The target was glutathione S-transferase kappa 1, isoform 4.

Target sequence: MGPLPRTVELFYDVLSPYSWLGFEILCRYQNIWNINLQLRPSLITGIMKDSGSLSAMRFLTAVNLEHPEMLEKASRELWMRVWSRNEDITEPQSILAAAEKAGMSAEQAQGLLEKIATPKVKNQLKETTEAACRYGAFGLPITVAHVDGQTHMLFGSDRMELLAHLLGEKWMGPIPPAVNARL

Starting minibinder sequence: NSSDDFEKKLKKAFKKLPKKYDEMIERIYRKIRKAKAKGKSEEKIKQIISEELNKFTEYAIEKMAKLLKQQ

The two are predicted to dock like this:
Amino acid sequence: MGPLPRTVELFYDVLSPYSWLGFEILCRYQNIWNINLQLRPSLITGIMKDSGSLSAMRFLTAVNLEHPEMLEKASRELWMRVWSRNEDITEPQSILAAAEKAGMSAEQAQGLLEKIATPKVKNQLKETTEAACRYGAFGLPITVAHVDGQTHMLFGSDRMELLAHLLGEKWMGPIPPAVNARL
Amino acid sequence: NSSDDFEKKLKKAFKKLPKKYDEMIERIYRKIRKAKAKGKSEEKIKQIISEELNKFTEYAIEKMAKLLKQQ
């Protein structure tokens, strides 16, 4: 039996393009490094004041609570809308379109959208954001690695080589060669 | 005053902490490069990273806690 995977948490907001870079790198390595990757939608109020990601991040929080298997695809689609297609993520219909493109049924996406105003979803997003602050966050993304009974916080998307050292894993660049066998 | 005051203090810390973090990162890479040149073990490299990151995280948490207590 091999060693238990180490928990690595990525705290992110879809209005951060650097969060997207870290997300894609960690998603590639989650199948290579002996880690359990936990995606944590977050919102540090005041940093992102000039853009309206609140509803989108609450939606991803609802996805994480009820359909965590869809969180990776839903997050990626919201990043694609903002940064690749310059499309809206603030209006209900835009969030629904993103969710359906990510693979949710219209009924599933609508049900989750109706939950973004509930106390459960609002409080979960707040608690996740406060957890990032307790780890010392002053911006996003952060990656939190739990290794050998110690907790380490890394800020930014370009610290993955340092993360590999902490984990005792091999850094092979942002597109590791082992992934090429899955084309 | 209270919720806006927290957000204001958080923004102030965000302005200064990124530069201090970058300085620590540069120091880490410099120490790693020196350690590799001297043939130090991977365990020493892990120790360099762990110690510097933990010191920064505790500094950032303490700085934030002090800002919140001053109100």

All structures and mutational effects described here were predicted by computation, and none was measured.

The first mutant carried K46I, in the binder's second helix. In the parent, meaning the best design so far, Lys46 formed a salt bridge with target Asp148 and lay against target Leu166. Following K46I, predicted binding was reduced, and the mutation was dropped. The mutant could not be placed reliably on the target. Isoleucine has no charge, so losing the salt bridge was a likely cause.

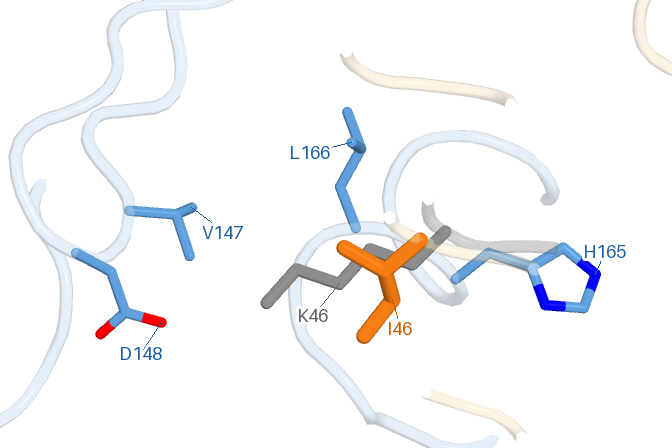
K46I is shown with the old side chain in gray, the new one in orange, and target Val147, Asp148, His165 and Leu166 in blue. These views use one predicted model apiece and draw its polar contacts as dashes; the text follows the consensus of the predictions, so the two can differ.

The mutation E42L replaced binder Glu42, which hydrogen-bonded to target His165 from the second helix. Predicted binding went down, and the parent was kept. No dependable binding geometry emerged, suggesting that a hydrophobic side chain suited this polar position poorly.

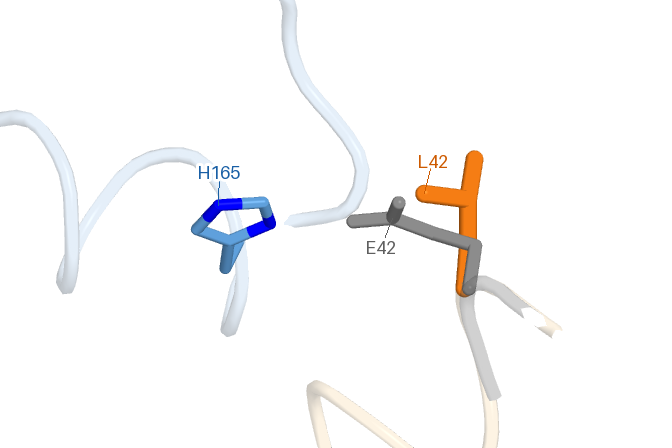
E42L is shown beside target His165.

With E42D, the same partner of target His165 was shortened by one methylene group. The mutant was predicted to bind about as well as the parent and was not adopted. Asp42 made no persistent target contact, so the hydrogen bond itself appeared dispensable. Taken with the leucine result, this suggested that negative charge or polarity was what mattered here.

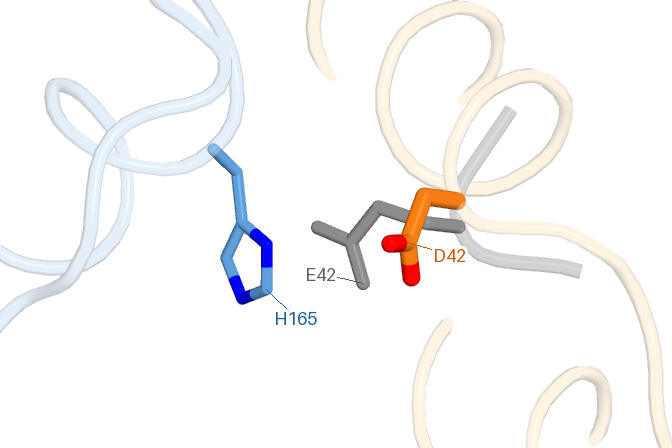
E42D is shown beside target His165.

The next mutant combined Y21V/I28V/E42K. In the binder's first helix, Tyr21 rested against target Phe138 and Phe155 and hydrogen-bonded to the latter's backbone, while Ile28 met target Leu162. Binder Glu42 bonded to target His165. Modelled binding was impaired, and the set was discarded. The mutant's position on the target was uncertain. The smaller valines may have left gaps and the charge reversal may have hurt, but these effects could not be separated.

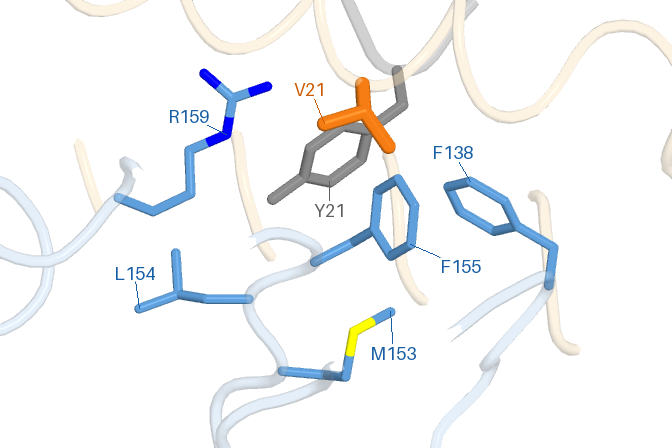
Y21V is superimposed on the parent's pose, with target Phe138, Met153, Leu154, Phe155 and Arg159.

The mutation K11L altered binder Lys11, a first-helix residue with no lasting target contact. By the model's reckoning, this mutant roughly equalled the parent, which was retained. Leu11 did not engage the target either, so the added hydrophobic surface probably had nothing to bury itself against.

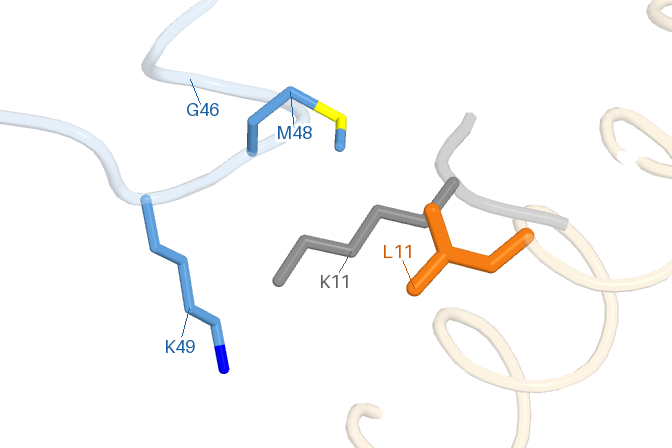
K11L is shown with target Gly46, Met48 and Lys49.

In F14I/I45V/I49H, three hydrophobic binder residues changed together. Phe14, in the first helix, lay against target Phe138. In the second, Ile45 touched target His165, and Ile49 sat among target Leu162, His165 and Leu166. Following these mutations, computed binding was weaker, and none was kept. The prediction gave no well-defined complex. Losing an aromatic ring, trimming a side chain and putting polar histidine into a largely nonpolar site could each have contributed.

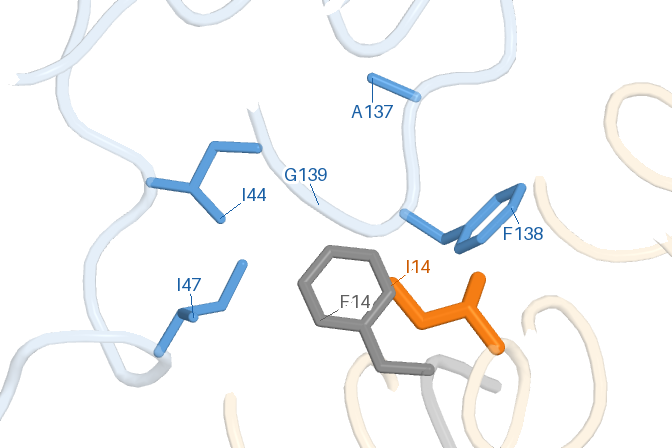
F14I is overlaid on the parent's pose, with target Ile44, Ile47, Ala137, Phe138 and Gly139.

The mutation Y29D replaced binder Tyr29, which leaned on target Leu162 from the first helix. Predicted binding fell, and tyrosine stayed. The new contacts could not be assigned with confidence. A short, charged aspartate would cover leucine poorly, and it may also have been repelled by the target's nearby Asp158 and Glu161.

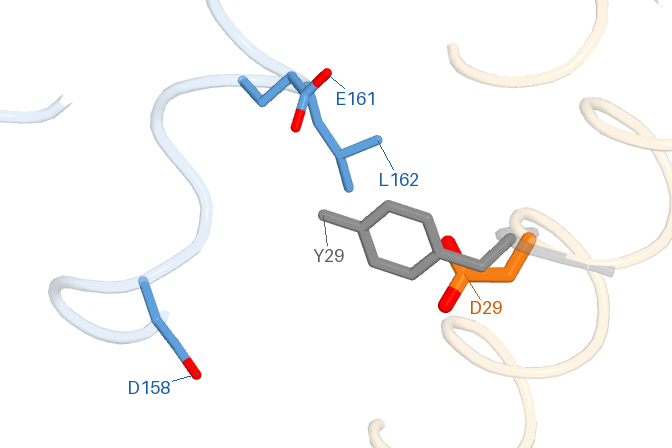
Y29D is shown with target Asp158, Glu161 and Leu162.

Early in the binder's first helix, E7Y replaced Glu7, which had no regular partner on the target. Against the parent, the mutation was predicted to leave binding essentially unchanged, and it was not carried forward. Tyr7 did reach target Met48, but this peripheral contact apparently added too little to matter.

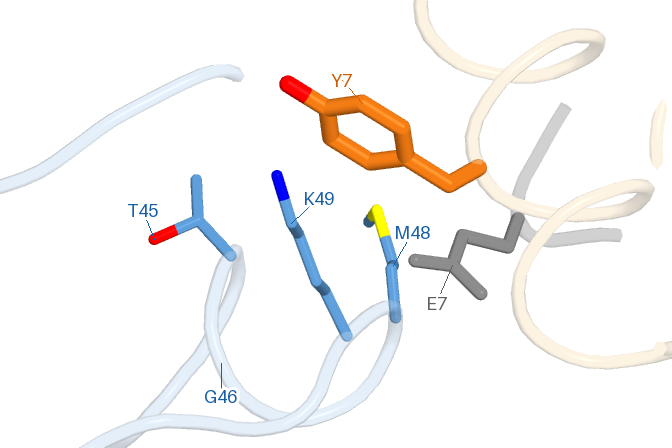
E7Y is shown with target Thr45, Gly46, Met48 and Lys49.

The mutation I28F enlarged binder Ile28, a neighbor of target Leu162. Binding was impaired in the prediction, so the parent stood. The mutant found no convincing position on the target. Since both residues are hydrophobic, the likely difficulty was shape, with the rigid ring fitting poorly into the space that isoleucine had filled.

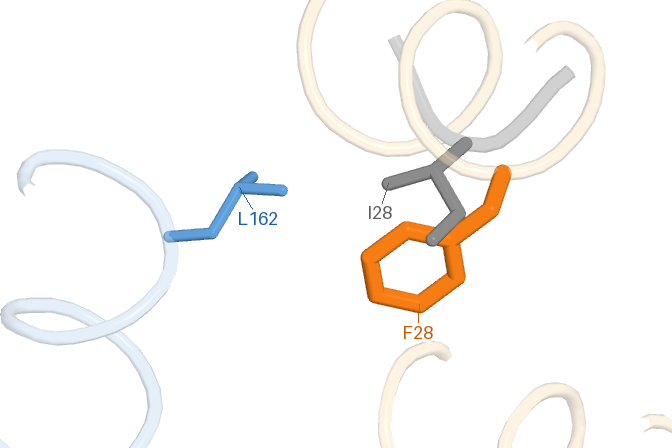
I28F is superimposed on the parent's pose beside target Leu162.

The mutant K11L/I25Y/A60P involved both binder helices. Lys11 had no stable contact, Ile25 lay against target Arg159, and Ala60 only grazed target Gly136. The model rated it a weaker binder than the parent, and it was set aside. Its binding mode was unresolved. Because K11L alone had been neutral, suspicion fell on the other mutations: tyrosine may have crowded the interface, and proline, lacking a backbone amide hydrogen, may have disrupted the second helix.

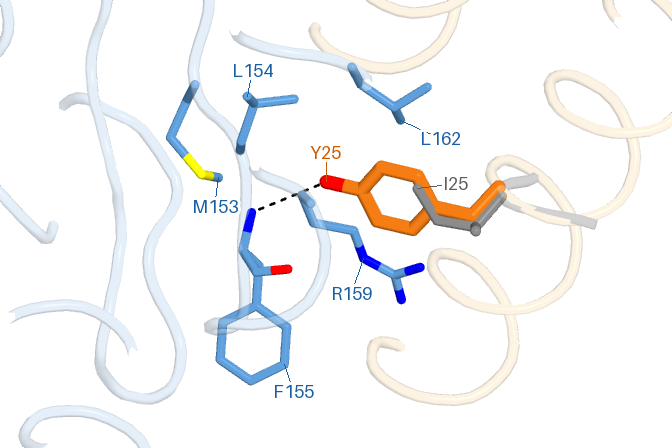
I25Y is shown with target Met153, Leu154, Phe155, Arg159 and Leu162.

The single mutation Y21K replaced the binder tyrosine that touched target Phe138 and Phe155 and bonded to the Phe155 backbone. Following this change, predicted binding was reduced, and Tyr21 was retained. No trustworthy arrangement of the two chains was found. A flexible, charged lysine probably could not reproduce the ring's packing against the phenylalanines.

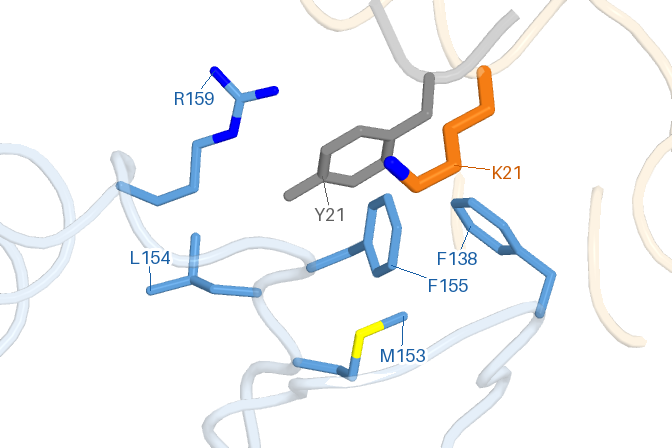
Y21K is overlaid on the parent's pose, with target Phe138, Met153, Leu154, Phe155 and Arg159.

In K11Y/Y21F/E42Y, binder Tyr21 kept its ring but gave up the hydroxyl available to the backbone of target Phe155. Tyrosines replaced the binder's noncontacting Lys11 and its Glu42, the partner of target His165. Predicted binding went down, and the parent remained. The complex was too uncertain for its contacts to be read. The hydroxyl may have mattered, but losing the acid at position 42 could also have explained the result.

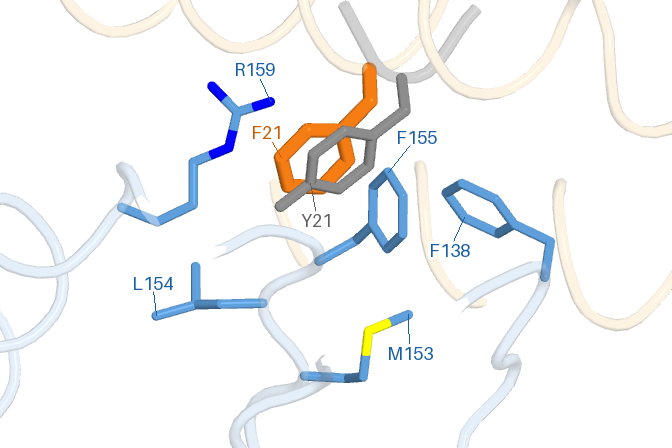
Y21F is shown with target Phe138, Met153, Leu154, Phe155 and Arg159.

Near the end of the binder's second helix, L68K replaced Leu68, which made no sustained target contact. The mutant was predicted to be a far better binder, and it became the parent. Lys68 had no steady partner either, although binder Tyr21 gained packing against target Arg159. These contacts did not readily explain so large a gain. Lysine may have suited a solvent-exposed position better and so favored the helical fold.

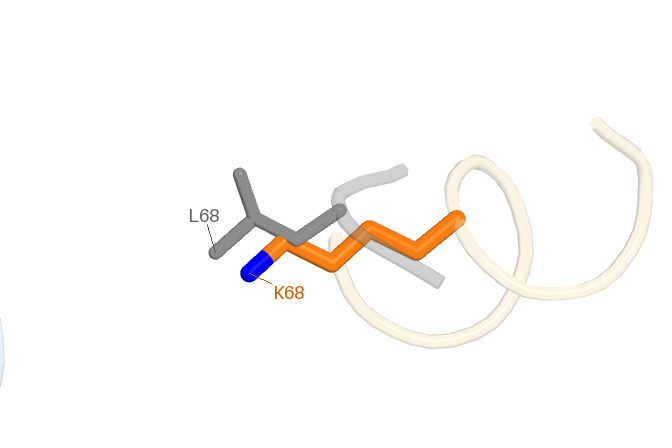
L68K is shown with no target residue near enough to be drawn.

On this new parent, T57N replaced binder Thr57, which lightly brushed target Tyr135 and Met153 from the second helix. Computed binding was impaired, and the mutation was rejected. Yet Asn57 packed against target Met153 and hydrogen-bonded to its backbone, while binder Ala60 gained contact with target Phe138. The added contacts did not account for the loss, which may have reflected the cost of burying a polar amide.

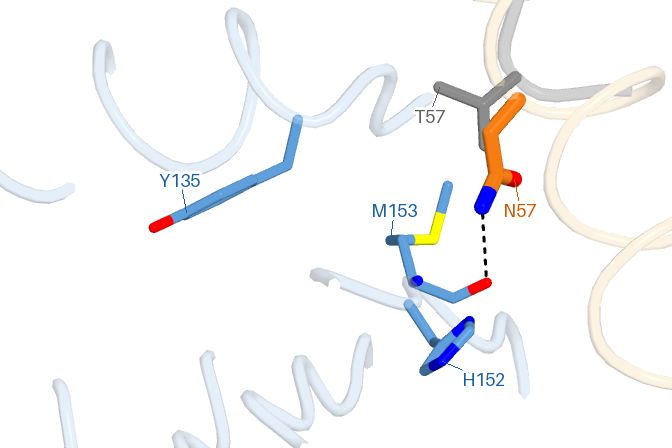
T57N is shown with target Tyr135, His152 and Met153.

The mutant N1S/P18G/I61L was also built on the L68K parent. Binder Asn1, at the amino terminus, had no consistent contact, whereas Pro18 in the first helix met target Phe138 and Ile61 in the second met target Gly136. By the model's reckoning, this was a stronger binder, and it became the parent. Ser1 remained unengaged and Gly18 only skimmed target Phe138, while Leu61 touched both Arg134 and Gly136 of the target. Leucine may have fitted better, or removing proline may have relaxed the first helix, but no single mutation could be credited.

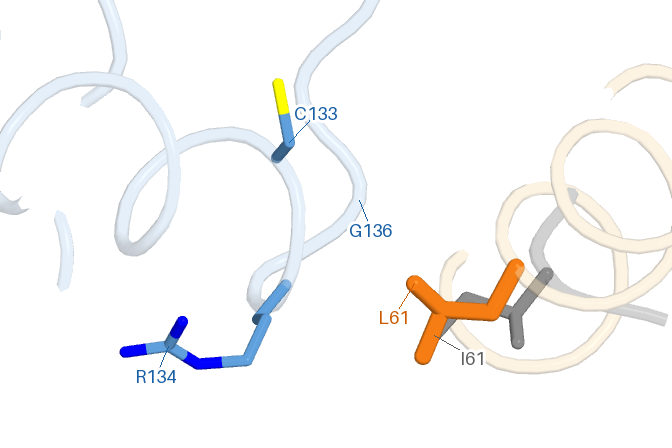
I61L is shown with target Cys133, Arg134 and Gly136.

The best design overall was N1S/P18G/I61L/L68K. It had a confidently modelled interface and was predicted to bind far better than the starting design.

Final sequence: SSSDDFEKKLKKAFKKLGKKYDEMIERIYRKIRKAKAKGKSEEKIKQIISEELNKFTEYALEKMAKLKKQQ

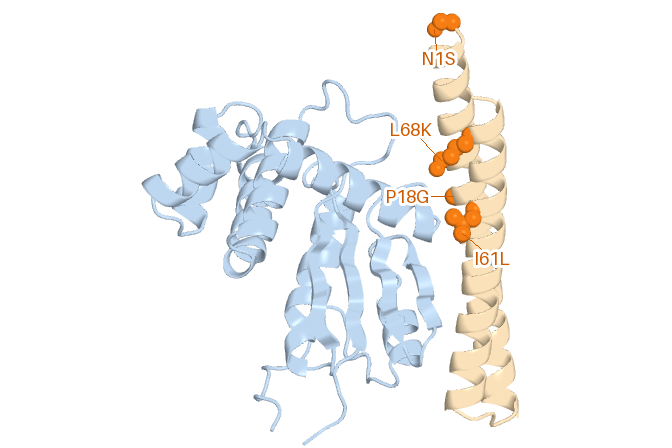
The final complex is shown with the target in pale blue, the binder in pale orange, and the side chains changed by N1S/P18G/I61L/L68K as orange spheres.

The predictions favored a binder that preserved two largely hydrophobic patches. In one, binder Phe14, Leu17, Tyr21 and Phe56 gathered around target Phe138, with Tyr21 also bonding to the backbone of target Phe155. In the other, binder Ile28, Tyr29, Ile45 and Ile49 covered target Leu162, His165 and Leu166. Binder Ile25, Leu53 and Leu61 supplied further aliphatic packing. Among the polar contacts, binder Lys46 paired with target Asp148, and an acidic residue appeared preferable at binder position 42. Binder Asp22 and Ser50 bonded to target Arg159 and Gln150, respectively, but were never varied.

The predictions disfavored lysine at binder position 21, aspartate at 29, a bulky ring at 28, asparagine at 57, and aliphatic replacements at 42 and 46. Extra contacts did not ensure improvement, and the largest predicted gain came from exchanging leucine for lysine outside the interface.